Designing a nanobody against a DUF6894 domain

A phenylalanine on one of the target's strands anchors this site, with hydrophobic neighbours around it, a helix alongside and an acidic loop close by. The target is a DUF6894 domain-containing protein from the Rhizobium/Agrobacterium group, and the binder is a 121-residue nanobody. Every structure and binding outcome here is a computer prediction, with nothing measured in an assay.

Target sequence: MTRYFFQIRRGGVTITDEEGDEFDSIDEAHANAIRAVRELLAARIKNGAMILDEHMEIRDETGALVVAVSFHDVIKRHLGR

Starting binder: QVQLVESGGGLVQAGDSLRLSCAASGLIIDIASLGWFRQAPGREREFVASINWRGRTSYGTDSVKGRFAISRDNAKNTMYLQMNSLKPEDTAVYYCAARVGSRRGGPYDYWGQGTQVTVSS

Backbone model:
């Protein structure tokens, strides 16, 4: 079990995750982040909000960036092209 | 410009239930930490419940825990407080609040105007 922290960068604003969550692997944390981004995007579409240039960053206990999930990249996976 | 608007307050009898709503405009709440506070006449404002953007909840006292439930609906840009088994001591003005940004445990940035809840014997 390793603790990872999910931070959102929305324009110039950073939204931190002070508690973090434990996962068996970075692959599990990454899959969780992709699911969380999908939920955020679905809510944005439902309430008519714009989808901005945003990333969900996965950081370890030292604060180091491990992987980032681009909101735009998640949307691209759902386009039929 | 950000607005938080509470609704659902009113006069009820002990044992009744109410659901308060907090509708946001000018702010997308999906990444906000949200909370409910209340203030009875002559008393200090007290924390009731909070829910962070990951969905983790917290409650102010054991009396509130188990009777009240905070929730959020990001698609409707709205937060709720379900209040069950209401007691006269729950009588107060209820405020919703939102915190956005990276501050750890800091003060809430936005506040509603409040909605009155009155519980009679």
């Amino acid at each position: 079990m390793t603790r990872y922290f999910f931070q959102i960068r929305r324009g110039g604003v950073t939204i931190t995750d002070e508690e973090g969550d434990e996962f068996d692997s970075i692959d599990e944390a990454h899959a969780n982040a992709i699911r969380a981004v999908r939920e955020l995007l679905a809510a944005r579409i439902k309430n008519g909000a714009m989808i901005l240039d945003e990333h969900m960053e996965i950081r370890d206990e030292t604060g180091a960036l491990v992987v980032a999930v681009s909101f735009h990249d998640v949307i691209k996976r759902h386009l039929g092209r | 410009q950000v607005q938080l608007v509470e609704s659902g307050g009113g006069l009820v009898q002990a044992g009744d239930s109410l659901r308060l709503s907090c509708a946001a405009s000018g702010l997308i709440i999906d990444i906000a930490s949200l909370g409910w506070f209340r203030q009875a006449p002559g008393r200090e404002r007290e924390f009731v419940a909070s829910i962070n953007w990951r969905g983790r909840t917290s409650y102010g006292t054991d009396s509130v825990k188990g009777r009240f439930a905070i929730s959020r609906d990001n698609a409707k840009n709205t937060m709720y407080l379900q209040m069950n088994s209401l007691k006269p001591e729950d009588t107060a003005v209820y405020y919703c609040a939102a915190r956005v940004g990276s501050r750890r445990g800091g003060p809430y940035d936005y506040w509603g105007q409040g909605t009155q809840v009155t519980v009679s014997s």

Numbering runs sequentially along each chain, not by an antibody scheme. Initially, the binder's CDR1 meets target R10, I15, L40 and R44. CDR2 covers the phenylalanine, target F6, and reaches acidic D17, E19 and D21, while CDR3 reaches target E18. Mutations always refer to the binder, and each variant is compared with the baseline, the best design so far.

What I31->L, R54->L, R56->K and G105->R do, basically, is reduce predicted binding. The variant cannot be placed reliably on the target. Binder R54 and R56 both had salt bridges to target D21. Leucine cannot make one and lysine has a different reach, which may matter, though four simultaneous mutations prevent assigning blame.

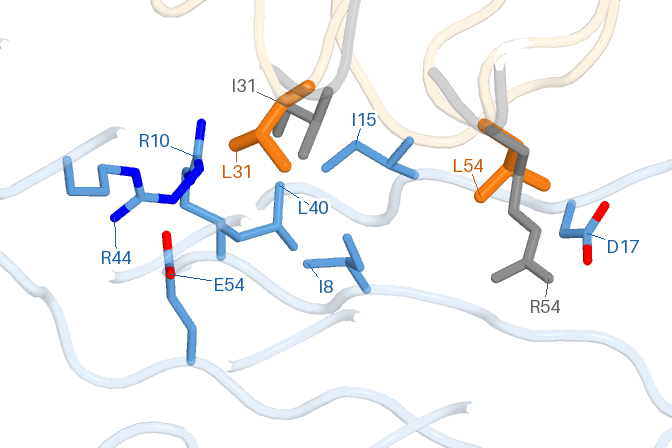
I31->L and R54->L near target R10, I15 and D17, with old side chains gray, new ones orange and target residues blue. Dashes in these pictures mark polar contacts in a single prediction; the text counts only contacts that most of the models share.

My reading of the prediction is that D30->Y, G101->N, R104->D and G105->P weaken binding. No dependable pose emerges. Binder D30 had paired with target R10 and R44, and binder R104 with target E18. Tyrosine drops the first charge and aspartate reverses the second, so poorer charge matching is a plausible cause.

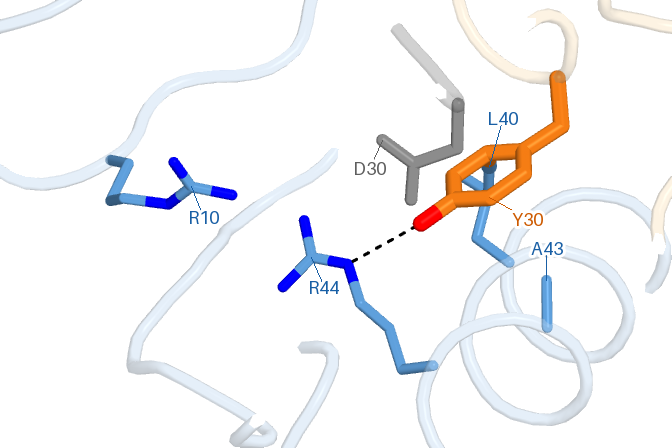
D30->Y beside target R10, L40 and R44.

The binder next receives R54->Y, G55->L, R103->K and R104->N. The predicted outcome is a large improvement, and all four carry into the new baseline. The pose shifts. In CDR2, Y54 gives up arginine's salt bridge to target D21 but keeps contact with F6, adds M56 and hydrogen bonds to D17. Binder L55 rests against target A36 and E39 on the helix, where glycine made no lasting contact.

In CDR3, K103 only grazes target E18, while N104 replaces a salt bridge to E18 with a hydrogen bond to its backbone. Binder W53 also gains a hydrogen bond to the backbone of target F6. Better filling of the surface between strand and helix probably helps, but the mutations share the credit.

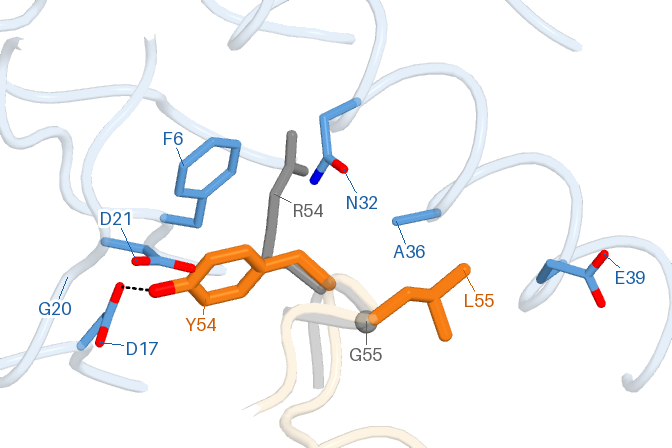
R54->Y and G55->L among target F6, D17, N32, A36 and E39.

What G101->L and S102->L do, basically, is cut predicted binding sharply. In the baseline, CDR3's S102 makes backbone-to-backbone hydrogen bonds with target T16 and E18, and also bonds to the backbone of E19. L102 loses these and leans on target I15, while L101 only brushes T16. Bulky side chains here seem to prevent the two loops from pairing closely.

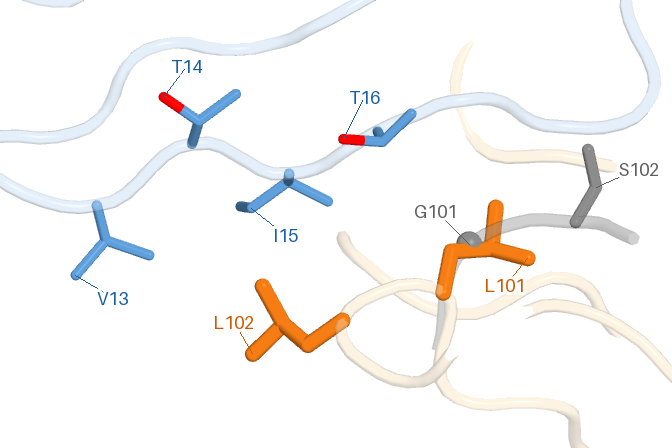
S102->L and G101->L near target T14, I15 and T16.

From the prediction, I expect Y54->D, G101->A, S102->E and N104->W to weaken binding greatly. The model finds no convincing placement. Binder Y54 and S102 both lay against the target's acidic loop, so acids at these positions may be repelled, and the ring that covered target F6 is gone too.

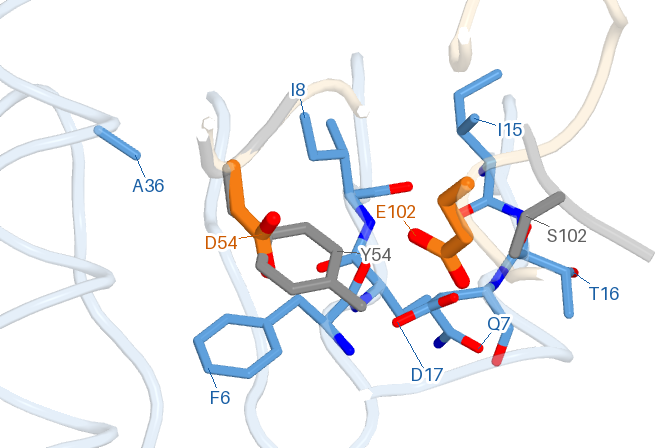
Y54->D and S102->E near target F6, T16 and D17.

Another variant carries Y54->R, S102->F, K103->G and N104->S. The predicted outcome is a steep decline, without a trustworthy pose. It alters both the CDR2 contact with target F6 and the CDR3 hydrogen bonds around target E18. Arginine did have a pose at binder position 54 in the starting design, so its return alone is an incomplete explanation.

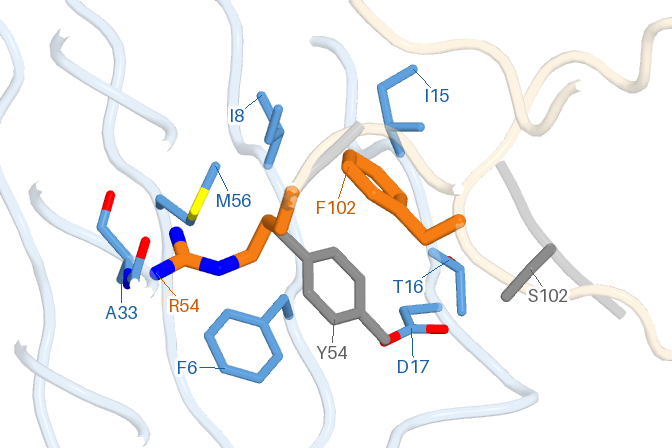
Y54->R and S102->F near target F6, T16, D17 and N32.

What S102->T and K103->P do, basically, is lower predicted binding a great deal. Binder T102 only skims target I15 and T16, losing serine's hydrogen bonds, and P103 loses lysine's faint contact with target E18. Threonine keeps a hydroxyl but adds a branch, while proline restricts the backbone and removes a positive charge. Either could upset the loop pairing.

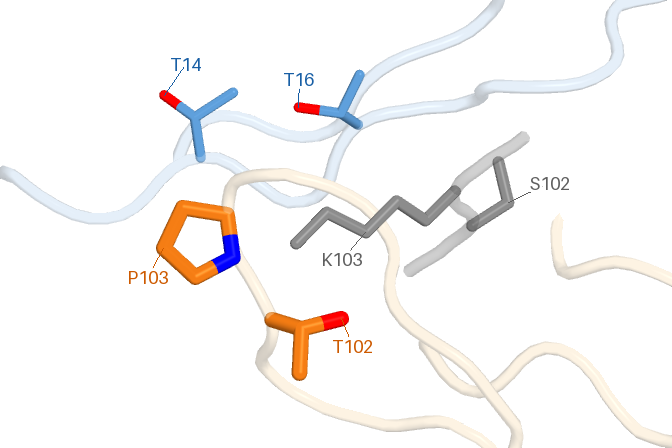
S102->T and K103->P near target T14 and T16.

Going by the model, W53->Y, Y54->I, G101->N and S102->K weaken binding considerably. Binder Y53 keeps the hydrogen bond to target F6's backbone, and I54 still touches F6, but both lose contact with target D17. In CDR3, N101 has no steady partner and K102 loses serine's hydrogen bonds. Covering the hydrophobic patch apparently cannot make up for releasing the acidic loop.

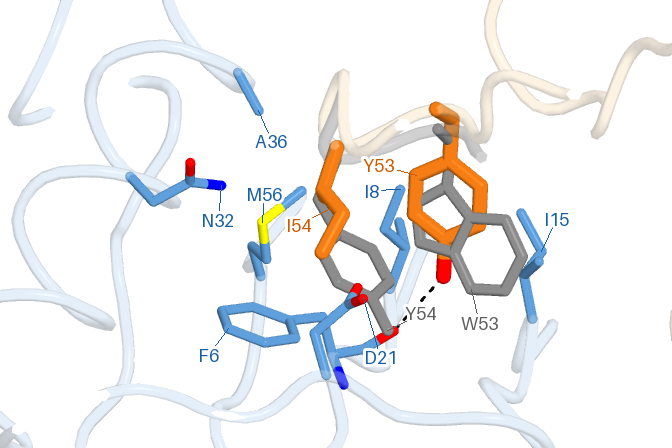
Y54->I and W53->Y among target F6, I8, A36 and M56.

Two mutations are made in CDR3: R99->M and K103->R. The predicted outcome is an improvement, and this becomes the baseline. Binder M99 gives up a salt bridge to target E19 and finds no replacement. However, R103 lies against target E18, which lysine only grazed, and binder N104 gains a hydrogen bond from its own backbone to E18. Arginine's broad charged end may steady this stretch, though the pair is not separated.

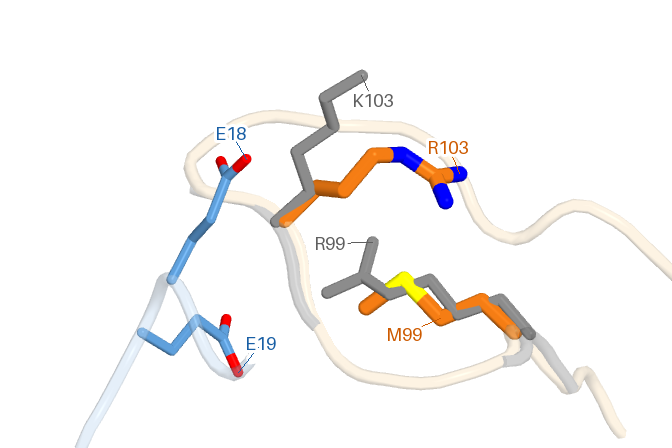
K103->R and R99->M beside target E18 and E19.

What V100->W does, basically, is leave predicted binding about as it was, so valine stays. The tryptophan touches target I15 more lightly than valine did, while binder I31 gains contacts with target I8 and L40. These changes may offset each other, and the larger ring brings no evident benefit.

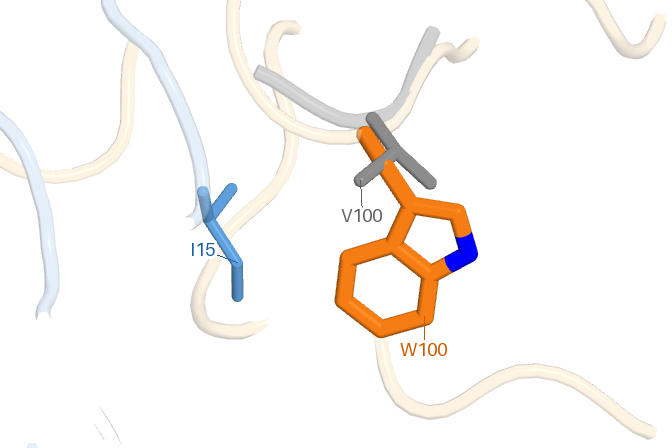
V100->W beside target I15.

My expectation from the model is that Y54->A and R103->E weaken binding severely. No reliable complex is predicted. Alanine removes the binder's ring from target F6 and its hydroxyl from D17, while glutamate puts a negative charge where arginine lay against target E18. Both are plausible costs.

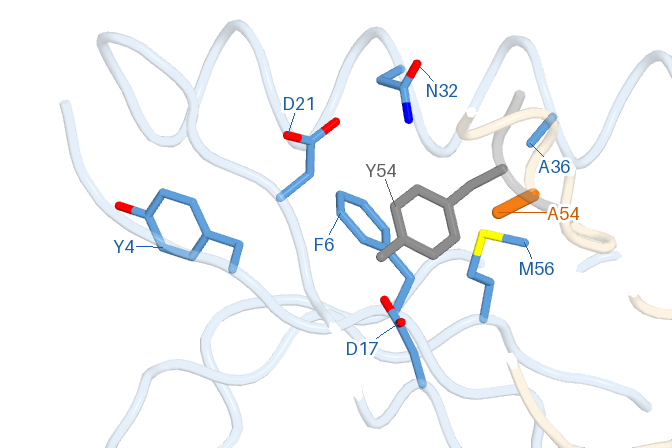
Y54->A among target F6, D17, N32 and A36.

A single mutation is made: R103->T. The predicted outcome is a large decline. Threonine scarcely reaches target E18, binder N104 loses the bond from its backbone to E18, and binder V100 loses contact with target I15. With position 103 isolated, I infer that a long, positive side chain helps hold the surrounding CDR3 against the acidic loop.

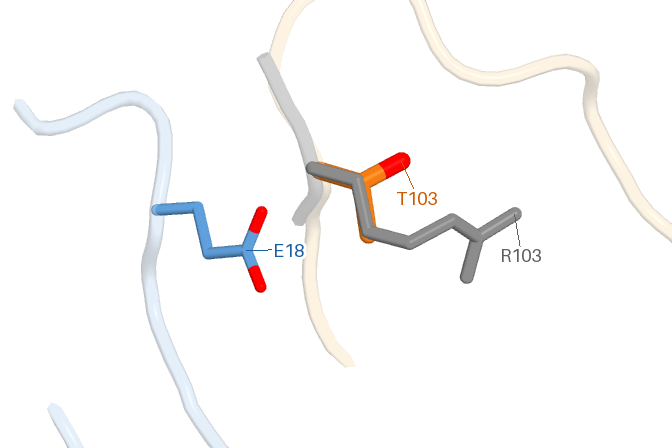
R103->T beside target E18.

What D30->Q, I31->D, L55->Y and R103->N do, basically, is reduce predicted binding heavily. The pose becomes uncertain. The binder loses the charge that paired with target R10 and R44, puts an acid where isoleucine met hydrophobic I15, enlarges the side chain facing A36 and removes the arginine beside E18. That last loss could be enough, judging by the previous variant.

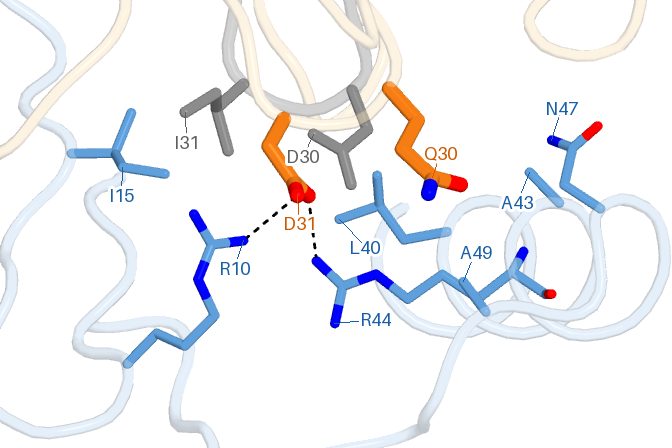
D30->Q and I31->D near target R10, I15, L40 and R44.

I read the prediction for Y54->R and N104->S as much weaker binding. The model cannot settle on a placement. Binder Y54 had engaged target F6, D17 and N32, and N104 had hydrogen bonded with E18. Arginine may suit the shifted pose poorly, or serine may be too short, but these two mutations only ever appear together.

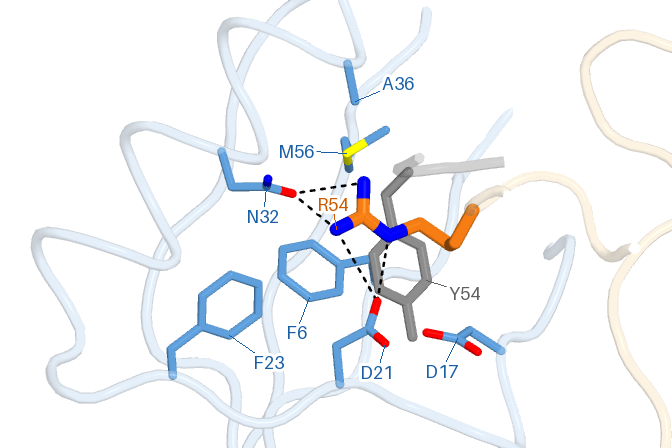
Y54->R near target F6, D17, D21 and N32.

One mutation is made in CDR1: I31->Y. The predicted outcome is an improvement, and the baseline takes it on. Isoleucine touched only target I15. Tyrosine also reaches target I8 and L40, and hydrogen bonds to R44 and E54. Its ring appears to fill a hydrophobic space while its hydroxyl satisfies the charged rim, evidently outweighing the loss of binder D30's salt bridge to target R10.

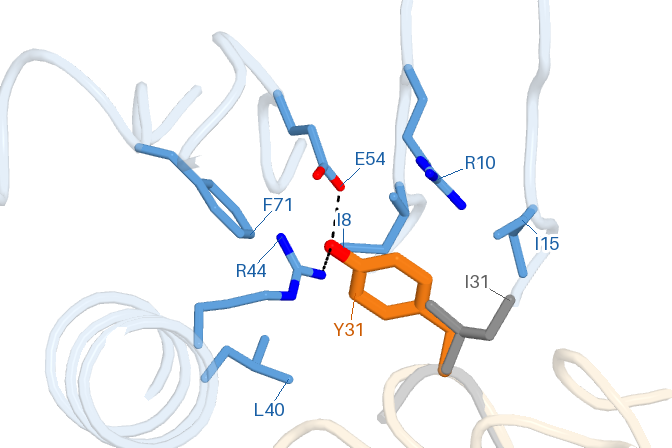
I31->Y among target I8, I15, L40, R44 and E54.

What Y31->W, L55->V, S102->N and N104->H do, basically, is erode predicted binding substantially. Binder W31 keeps only target I15, neighbouring D30 loses target L40 and R44, and the shorter V55 loses target E39. N102 and H104 find hydrogen bonds around target D17, G20 and D21 but abandon E18. The new bonds seem a poor trade for the original register.

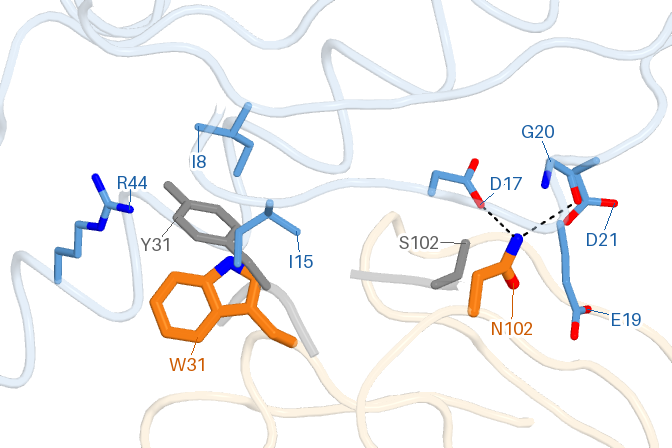
Y31->W and S102->N near target I15, D17, G20 and R44.

My take on the prediction is that D30->K weakens binding drastically. This one mutation leaves no credible pose. The binder's aspartate lay against target L40 and formed a salt bridge with R44, so lysine likely turns attraction into repulsion. Although much of the site is acidic, this corner appears to want a negative partner.

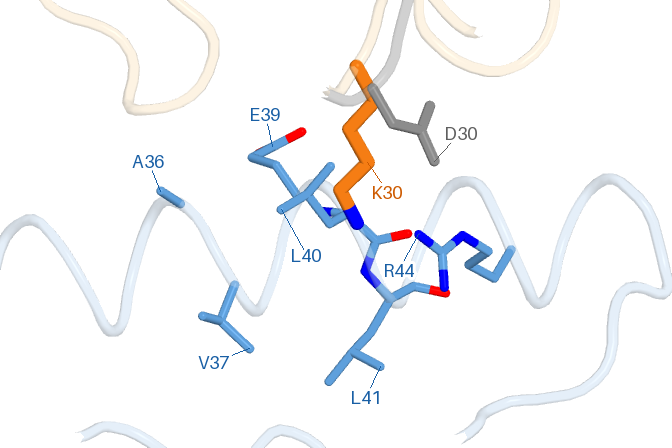
D30->K beside target L40 and R44.

The binder is given D30->M, Y54->I, R56->F and R103->L. The predicted outcome is a major decline, with the placement unresolved. These hydrophobic replacements cannot make the binder's salt bridges to target R44 and D21 or its hydrogen bond to D17, and they remove the positive charge beside E18. Extra hydrophobic surface probably cannot substitute for those polar matches.

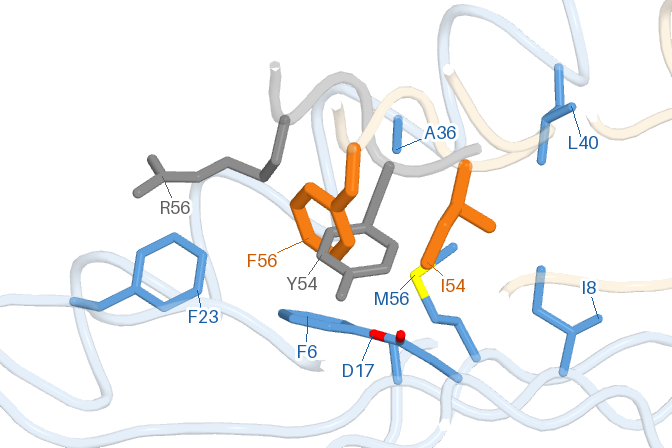
Y54->I and R56->F near target F6, D17 and F23.

What D30->G, V100->I, G101->S and S102->G do, basically, is diminish predicted binding greatly. Binder G30 loses the salt bridge to target R44, I100 has no steady contact, and S101 remains marginal. G102 loses serine's hydrogen bonds, and the unchanged R103 and N104 let go of target E18. Smallness alone seems insufficient at 102, where serine's hydroxyl and lower flexibility may both help.

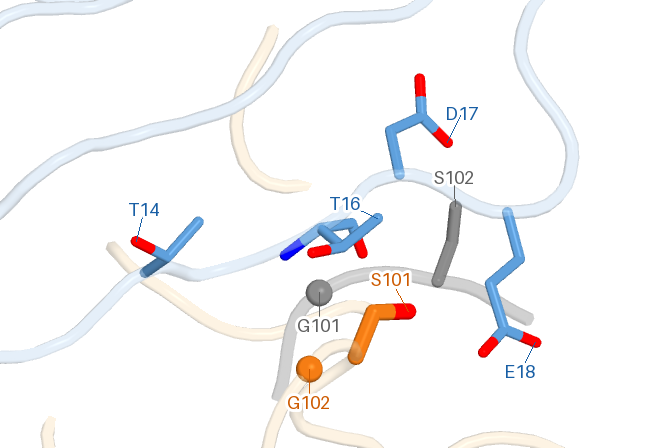
S102->G and G101->S near target T16, D17 and E18.

The best design is the baseline established by I31->Y. It differs from the start by I31->Y, R54->Y, G55->L, R99->M and R104->N, with position 103 back at its original arginine. Its predicted binding is far better than the start's, and the modelled interface is confident.

Final binder: QVQLVESGGGLVQAGDSLRLSCAASGLIIDYASLGWFRQAPGREREFVASINWYLRTSYGTDSVKGRFAISRDNAKNTMYLQMNSLKPEDTAVYYCAAMVGSRNGGPYDYWGQGTQVTVSS

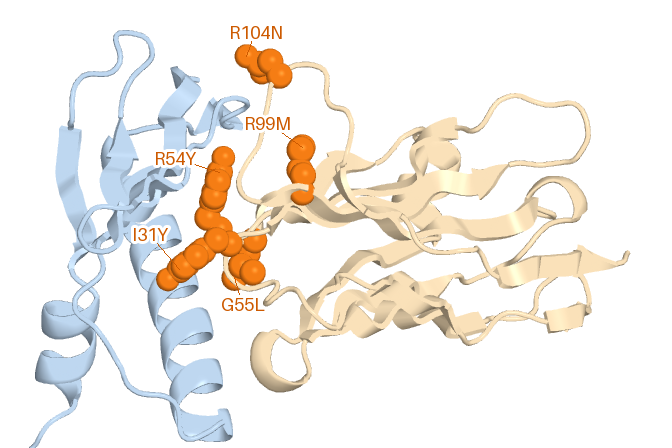
The whole final complex, with the target pale blue, the binder pale orange and side chains that differ from the start as orange spheres.

For this target, the predictions favor an acid at binder position 30, facing target R44, and a tyrosine at 31 that covers target I8, I15 and L40 while bonding to R44 and E54. In CDR2, they favor W53 and Y54, aromatics that can also hydrogen bond, around target F6, I8 and D17. Beside them, binder L55 meets the helix at target A36 and E39, and binder R56 pairs with target D21. These CDR2 preferences rest on combined mutations and are less certain individually.

In CDR3, the predictions favor close pairing with target T16 through E19, using glycine at 101, serine at 102, a long positive side chain at 103, preferably arginine, and asparagine at 104. Only 103 is tested alone, but every variant that replaces S102 fares much worse. Binder positions 99 and 100 look more tolerant. The things to avoid are a positive charge at 30, a short or acidic residue at 103, bulk at 101 and 102, and trading matched charges and hydrogen bonds for purely hydrophobic contact.